# Antibody Fv variants against the DRBM domain of ribonuclease 3

The binder covered a patch of β-sheet, a neighbouring asparagine-rich loop and one side of a helix. This surface belonged to the double-stranded RNA-binding (DRBM) domain of ribonuclease 3 from Azobacteroides pseudotrichonymphae genomovar. CFP2.

Target sequence: NFKSKLFEWCQKHKILLQFQTLENFTDNNRNVVFQIQALLNNHIAGIGIGYSKRESQQHASQMTWRKIRT

Starting Fv: VH: QVQLQESGPGLVKPSQTLSLTCSFSGFSFSSSGVDVGWIRQPSGKGLEWLAHINSKDEKDYNPSLKSRLTISKDTSKNQVSLKITSVTAADTAVYFCAHENSLFQSFDYWGQGTLVTVSS VL: DIQMTQSTSSLSASVGDRVTITCRASQSIYYLLNWYQQKPGKAVKLLIYYFDDLQSGVPSRFSGSGSGTDYTLTISSLQQEDFATYFCQQGRSWPLTFGQGTKLEIK

Backbone model:
């Protein structure tokens, strides 16, 4: 679970982790799509998309984690 | 393994209807979040999205061509069809069908394309 | 409609070069930007989706970046097989639209 990994990493390194919901939209199947960005100490570190806020946070966390590991 | 293949007439006379078929394997419309779309490319030019259709038979068309386009599917045959009425030379292009991801609106897998020439 | 502009239609480069291809949308597209590679005689290939996500099977030398209206595709060390035409495409609103393409040629 990338959200949990990122949360634990941020706690260890005393980094403030926040998620900010961006504008919603509708996909080809008329489903509401959520976009969420992850912020590390108020800087955008990852952006995610999904069919729920939870799914979007997971994707944003995965993209943030990819950048940290590099 | 996702595969798509277009078939069409090769040559069509002006004012006639162009009919295209996309046969695919490795996925089905029973999966949510999957569309099949059509994109065309005139020789040496860019890509133009034409239409897409999803599992619920919902359809969207490029507004510039909407009055001339009809997309349909045959779920039992894993086929999607596109018709373009009243063709002119401007419809000469390579036509591609593609597997489309509904969330990203990306065309994940494409056929090889089929050339259609509109000529007398 | 959202217009996608690739300001460079043709780009010359050598094997080993770092190459950057740019794409601009006429309005914000909120990271819904995809990149494709087209070679003669081959199916069009998705490279990058959602601005910086790498499609399965695509080499790691390809990467994407950008935000708002401005997006880029980068090839960190150009290989012989990378000579092709590259298209950006927005997934924000219908009609879905493509840039006109950037042809990458051997120098």
């Amino acid at each position: 679970n990338f959200k949990s990994k990122l949360f634990e990493w941020c706690q260890k390194h005393k980094i403030l982790l926040q998620f900010q919901t961006l504008e919603n939209f509708t996909d080809n199947n008329r489903n509401v799509v959520f976009q969420i960005q992850a912020l590390l100490n108020n800087h955008i570190a990852g952006i995610g998309i999904g069919y729920s806020k939870r799914e979007s946070q997971q994707h944003a966390s995965q993209m943030t984690w990819r950048k940290i590991r590099t | 393994q996702v595969q798509l293949q277009e078939s069409g007439p090769g040559l069509v006379k002006p004012s006639q209807t162009l009919s295209l078929t996309c046969s695919f394997s490795g996925f089905s419309f029973s999966s949510s979040g999957v569309d099949v779309g059509w994109i065309r490319q005139p020789s040496g030019k860019g890509l133009e999205w034409l239409a897409h259709i999803n599992s619920k038979d919902e359809k969207d068309y490029n507004p510039s061509l909407k009055s001339r386009l009809t997309i349909s599917k045959d779920t039992s045959k894993n086929q999607v069809s596109l018709k373009i009425t009243s063709v002119t030379a401007a419809d000469t292009a390579v036509y591609f069908c593609a597997h489309e991801n509904s969330l990203f609106q990306s065309f994940d897998y494409w056929g090889q394309g089929t050339l259609v020439t509109v000529s007398s | 409609d959202i217009q996608m502009t690739q300001s460079t239609s043709s780009l010359s480069a050598s094997v080993g070069d770092r190459v950057t291809i740019t794409c601009r949308a006429s309005q914000s597209i909120y990271y819904l930007l995809n990149w494709y590679q087209q070679k003669p005689g081959k199916a069009v290939k998705l490279l990058i989706y959602y601005f910086d996500d790498l499609q399965s099977g695509v080499p790691s030398r390809f990467s994407g970046s950008g935000s708002g209206t401005d997006y880029t595709l980068t090839i960190s060390s150009l290989q012989q097989e990378d000579f092709a035409t590259y298209f950006c495409q927005q997934g924000r609103s219908w009609p879905l639209t493509f840039g006109q393409g950037t042809k990458l040629e051997i120098k």

All structures were modelled, and every effect on binding is a prediction that has not been checked by experiment. Numbering is sequential along each chain, with binder residues marked VH or VL. Each trial was built on and compared with the reference, the best design up to that point.

## 1. VH position 58

E to N at position 58, in CDR-H2, performed on a par with the reference. VH E58 had only grazed target N28, N29 and R30, and the asparagine still grazed the first two. A salt bridge from VL R92 to target E23 disappeared at no evident cost.

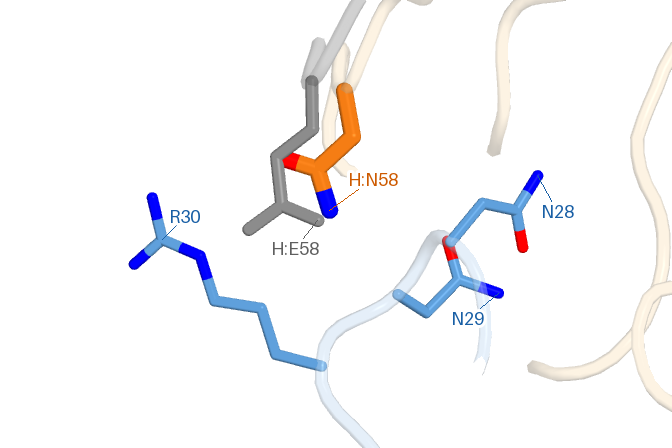
VH E to N at position 58, with the old side chain gray, the new one orange and target N28, N29 and R30 blue. Throughout, dashed lines are the polar contacts of just the one model drawn; only those that persist from model to model count as bonds in the text.

## 2. VH position 59

K to Y at position 59 made no appreciable difference. Both side chains merely brushed target R30, suggesting that this position was too peripheral for its charge to matter.

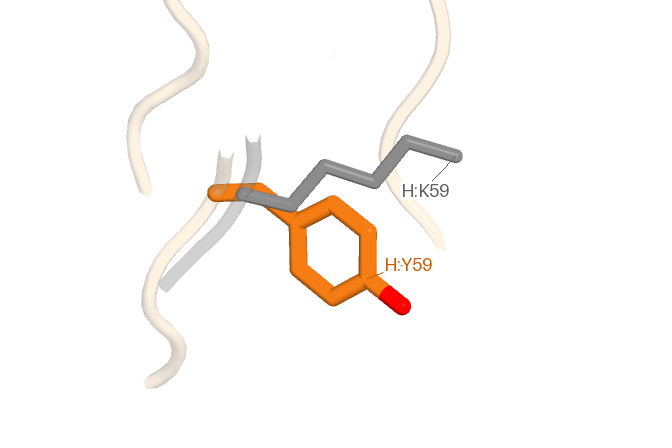
VH K to Y at position 59, with no target residue near enough to draw.

## 3. VL position 92

With R to N at position 92, in CDR-L3, the variant roughly matched the reference. VL R92 had formed a salt bridge with target E23 and rested against F25, whereas asparagine only skimmed F25. VL Y50 gained packing against target Q35, so the lost contacts were perhaps offset, or worth little.

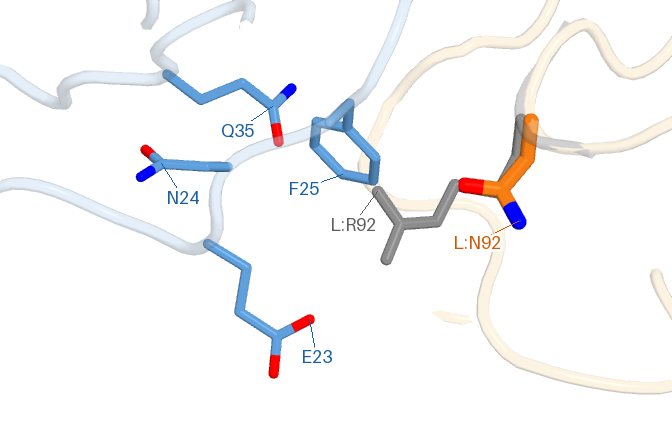
VL R to N at position 92, beside target E23, F25 and Q35.

## 4. VL position 31

Y to I at position 31, in CDR-L1, underperformed in silico. VL Y31 had lain against target I47, and the variant could not be placed reliably on the target. A broad ring may cover this sheet residue better than a short, branched side chain.

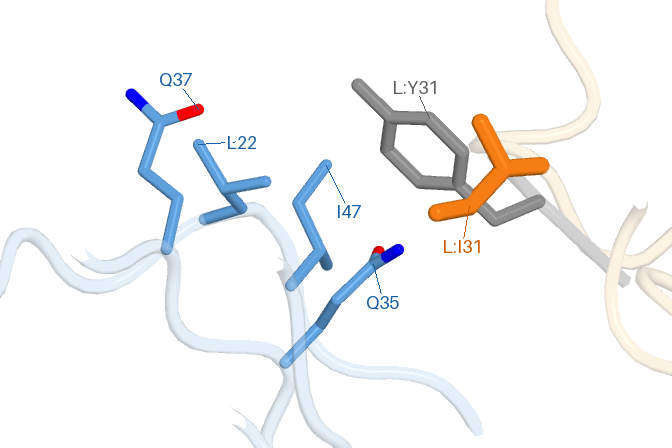
VL Y to I at position 31, near target Q35, Q37 and I47.

## 5. VH position 105

The variant carrying Q to Y at position 105, in CDR-H3, underperformed the reference in silico. VH Q105 had packed against target N28, but tyrosine gave no dependable model of the complex. Its rigid ring may have been too bulky beside the loop.

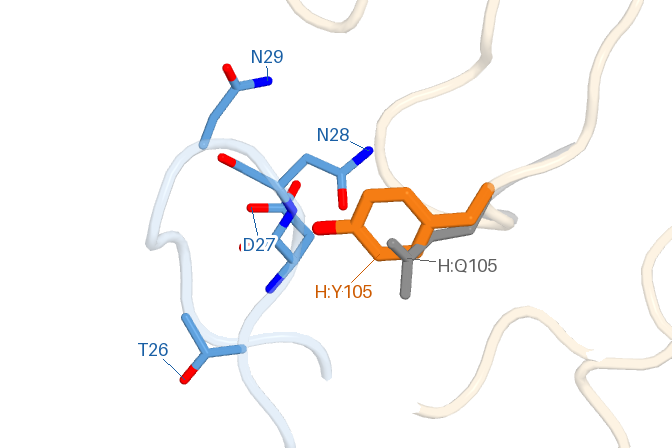
VH Q to Y at position 105, overlaid on the reference pose with target D27, N28 and N29.

## 6. VH position 60 and VL position 50

Together, VH D to K at position 60 and VL Y to I at position 50 underperformed in silico. VH D60 had formed a salt bridge with target R30. VL Y50 had hydrogen-bonded to target Q35 and the G48 backbone while covering I47, G48, I49 and H59. The variant's placement was uncertain. Charge repulsion and loss of the tyrosine were both plausible causes, which this trial could not separate.

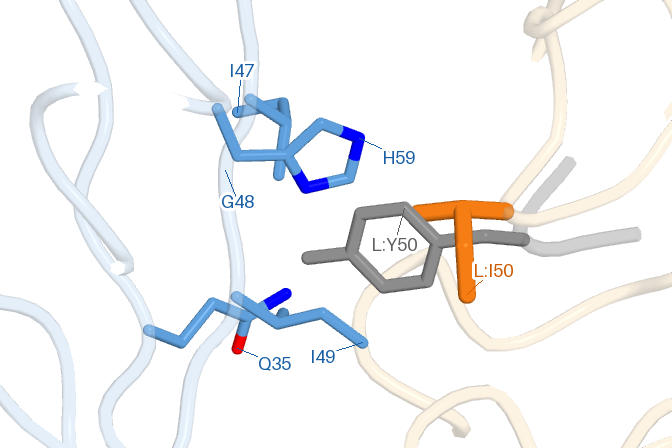
VL Y to I at position 50, with target Q35, I47, G48, I49 and H59.

## 7. VH position 58

E to S at position 58 left performance essentially unchanged. Serine made no persistent contact where glutamate had grazed the target loop. The salt bridge from VH D60 to target R30 was lost, while another appeared between VL D52 and target K67.

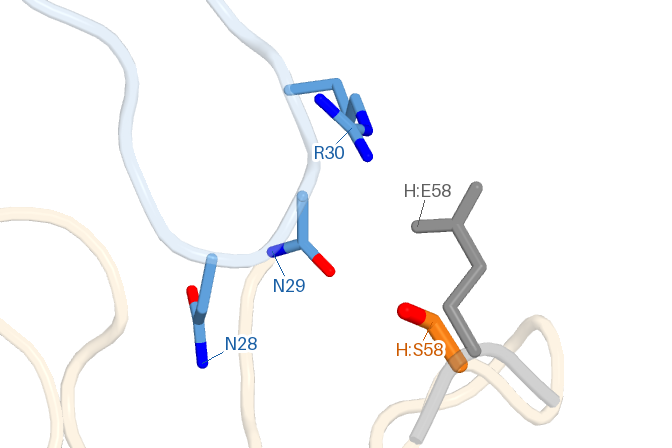
VH E to S at position 58, near target N28, N29 and R30.

## 8. VH position 52 and VL position 32

Combining VH H to E at position 52 with VL L to I at position 32 gave a variant that underperformed in silico. The histidine had rested on target N28 and the leucine on target F25. No reliable complex emerged, so the added charge, the altered branching or both could have been responsible.

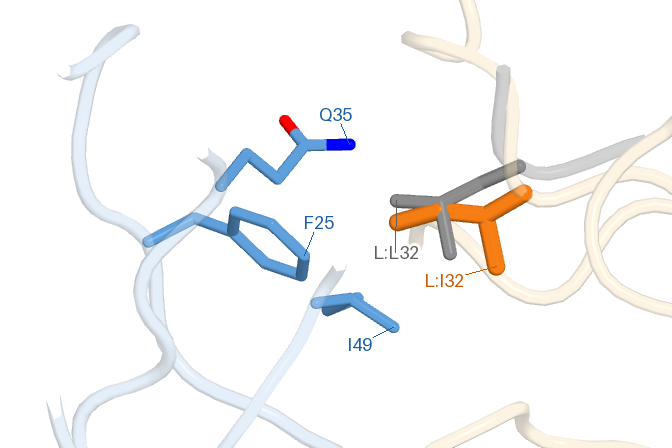
VL L to I at position 32, with target F25, Q35 and I49.

## 9. VH position 103

L to H at position 103, in CDR-H3, underperformed in silico. VH L103 had nestled among target V33, I49, G50 and Y51, and the variant's binding mode was unresolved. This largely nonpolar patch probably suited leucine better than a polar imidazole ring.

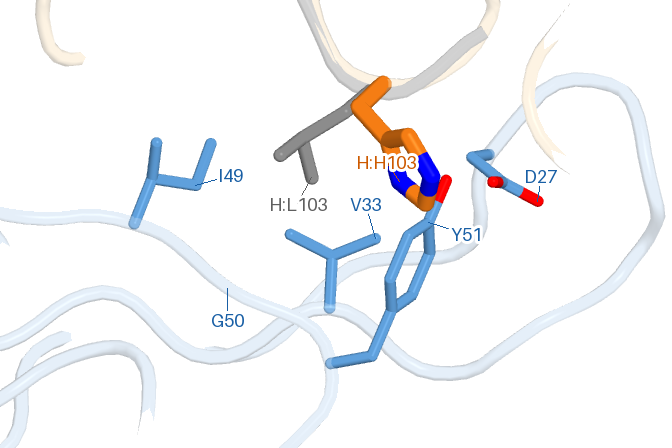
VH L to H at position 103, overlaid on the reference pose with target V33, I49, G50 and Y51.

## 10. VH position 102

After S to M at position 102, the design remained about level with the reference. VH S102 had hydrogen-bonded to target N29, while methionine only brushed N29 and Y51. Packing by VH H52 and VH N54 on the target loop also lapsed, as did the VH D60 salt bridge. The contacts did not explain why these losses were tolerated.

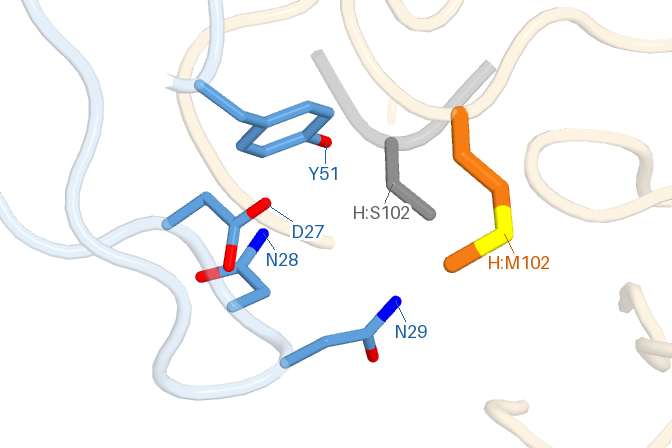
VH S to M at position 102, beside target N28, N29 and Y51.

## 11. VH position 34

V to E at position 34, in CDR-H1, was effectively neutral. Neither residue kept contact with the target. As in trial 1, the salt bridge between VL R92 and target E23 vanished without apparent penalty.

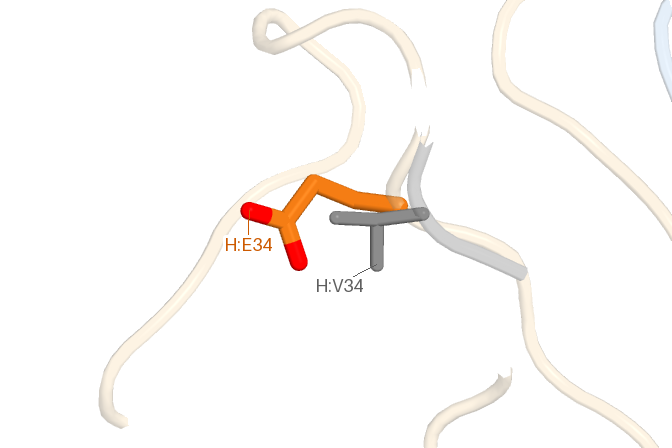
VH V to E at position 34, with no target residue within drawing range.

## 12. VL position 50

Made alone, Y to I at position 50, in CDR-L2, underperformed in silico. The complex could not be modelled with confidence. Isoleucine lacks both the hydroxyl for bonding to target Q35 and G48 and the ring that spread across the sheet, which probably explained the decline. This edit could thus account for trial 6, leaving the lysine's effect there unknown.

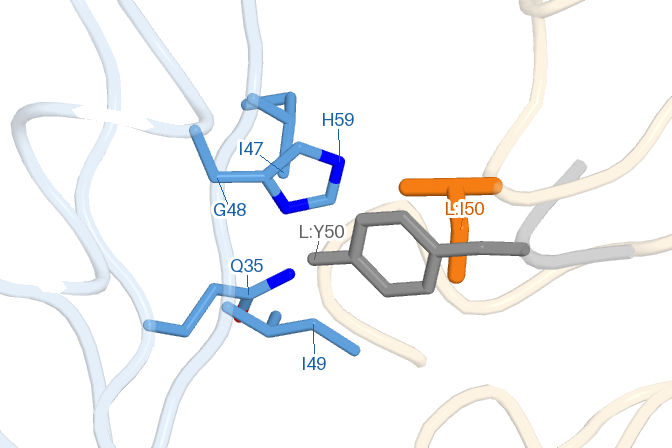
VL Y to I at position 50, facing target Q35, I47, G48, I49 and H59.

## 13. VL positions 92 and 94

R to F at position 92 and W to S at position 94 jointly underperformed in silico. VL R92 had engaged target E23 and F25, and VL W94 had leaned on target N28. The new contacts were indeterminate. Trial 3 had shown that the arginine was replaceable, but either a poorly fitting phenylalanine or an undersized serine could have mattered.

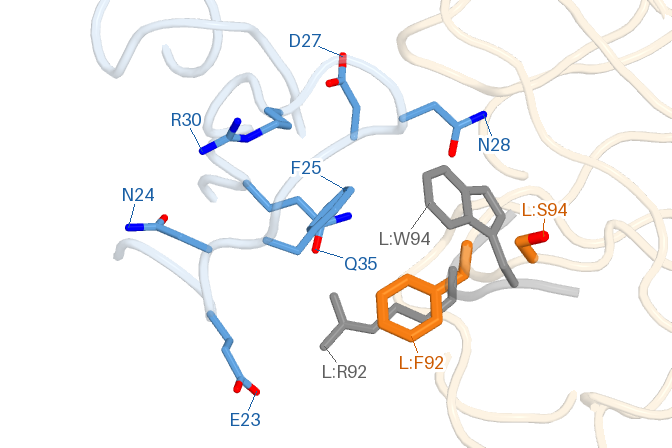
VL R to F at position 92 and W to S at position 94, with target E23, F25 and N28.

## 14. VL position 30

Y to S at position 30, in CDR-L1, outperformed the reference in silico, and this variant replaced the starting design as the reference. VL S30 retained the tyrosine's hydrogen bond to target E23 and its backbone hydrogen bond to target Q35. The unchanged contacts did not explain the gain, although serine may have supplied a hydroxyl with less crowding.

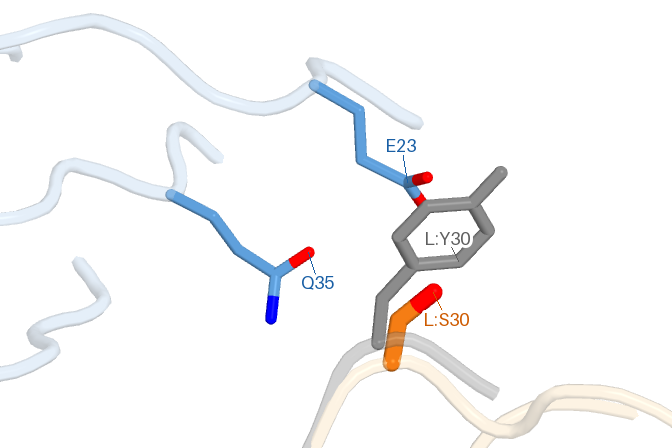
VL Y to S at position 30, beside target E23 and Q35.

## 15. VL position 30

S to R at position 30 underperformed in silico by a wide margin. VL S30 had bonded to target E23 and Q35, whereas the arginine variant found no convincing placement. Although its charge complemented target E23, arginine may have been too long for a site that had also preferred serine to tyrosine.

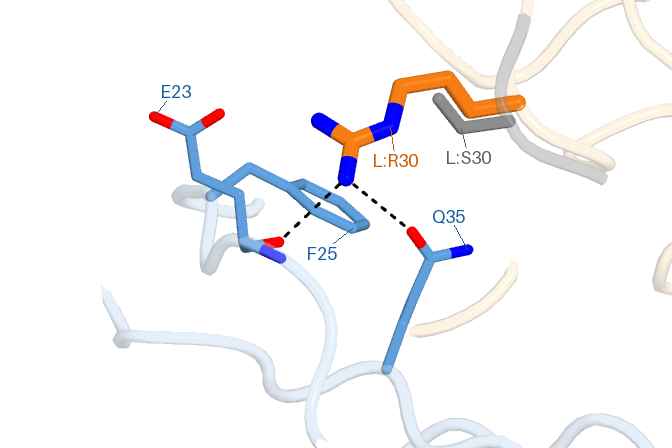
VL S to R at position 30, near target E23, F25 and Q35.

## 16. VL positions 30 and 50

The pairing of S to Y at position 30 with Y to V at position 50 markedly underperformed in silico. Both original residues had hydrogen-bonded to target Q35, and no trustworthy complex was obtained. The first edit reversed the gain of trial 14, and the second removed the ring from the sheet as in trial 12, so both probably contributed.

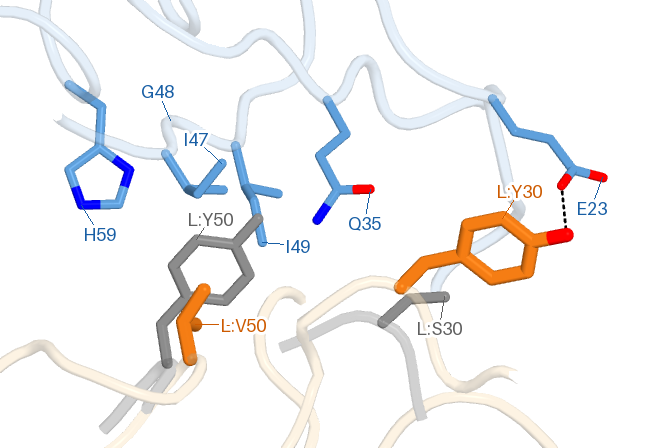
VL S to Y at position 30 and Y to V at position 50, with target E23, Q35, I47, G48, I49 and H59.

## 17. VL position 94

With W to L at position 94, in CDR-L3, the variant far outperformed the reference in silico and took its place. Leucine packed against target N28 as tryptophan had, while a hydrogen bond from VH H52 to that residue, present in the previous reference, was lost. These contacts did not account for so large a gain, though the smaller side chain may have fitted the loop more easily.

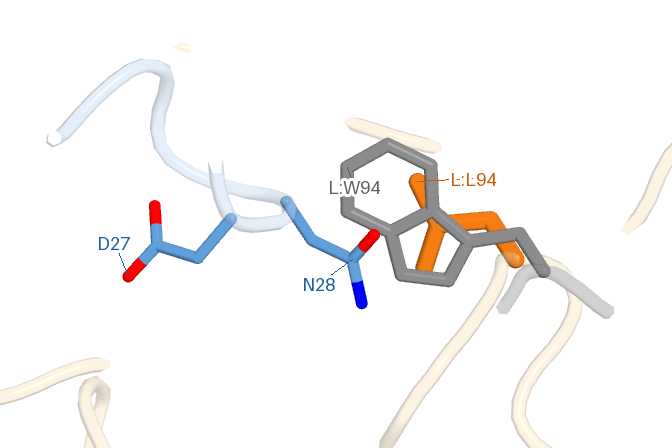
VL W to L at position 94, next to target D27 and N28.

## 18. VH position 35 and VL position 52

VH D to I at position 35, together with VL D to S at position 52, outperformed the reference in silico, and both edits were kept. VH D35, hydrogen-bonded to target N28 at the start, only grazed N29 in the reference, whereas isoleucine packed against both. VL position 52 skimmed target M63 and R66 before and after.

VH G33, VH H52 and VH E58 gained contacts with target N29, N28 and R30, respectively. Meanwhile VL F51, VL D53 and VL L94 lost packing on target I47, M63 and N28. Closer VH contact with the loop may have helped, but neither edit was tested alone.

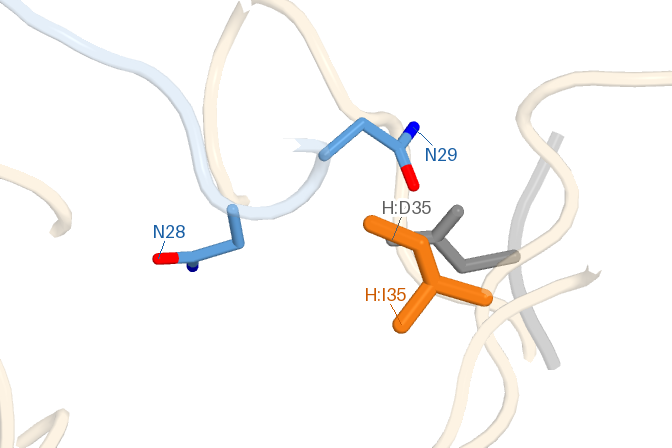
VH D to I at position 35, against target N28 and N29.

## The best design

The variant from trial 18 was the best overall and far outperformed the starting design in silico. It carried VH I35, VL S30, VL S52 and VL L94, and its interface was modelled with confidence.

Final Fv: VH: QVQLQESGPGLVKPSQTLSLTCSFSGFSFSSSGVIVGWIRQPSGKGLEWLAHINSKDEKDYNPSLKSRLTISKDTSKNQVSLKITSVTAADTAVYFCAHENSLFQSFDYWGQGTLVTVSS VL: DIQMTQSTSSLSASVGDRVTITCRASQSISYLLNWYQQKPGKAVKLLIYYFSDLQSGVPSRFSGSGSGTDYTLTISSLQQEDFATYFCQQGRSLPLTFGQGTKLEIK

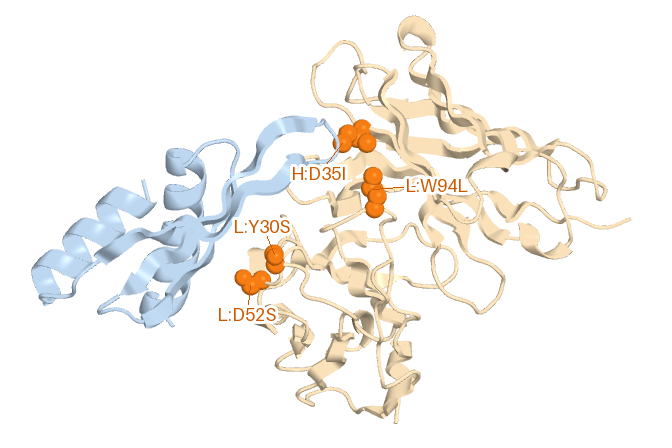
The final complex, with the target pale blue, the binder pale orange and side chains that differ from the start as orange spheres.

## What the target wants from a binder

On the sheet, the predictions favored nonpolar coverage: VH L103 among target V33, I49, G50 and Y51, VL Y31 over target I47, and VL Y50 combining ring packing with hydrogen bonds to target Q35 and G48. Beside target E23, they favored a small hydroxyl side chain at VL position 30.

Around target N28 and N29, the preferred design mixed hydrogen bonds from VH N54 and VH E100 with packing by VH I35, VH H52 and VH Q105. Leucine was strongly favored over tryptophan at VL position 94, although its packing did not persist in the final model. VL F51 and VL D53 met the helix but were never varied.

Single edits at VH positions 34, 58, 59 and 102 and VL position 92 changed little, and the salt bridges to target E23 and R30 appeared dispensable. The predictions argued against isoleucine in place of VL Y31 or VL Y50, histidine at VH position 103, tyrosine at VH position 105, and bulky side chains, especially arginine, at VL position 30.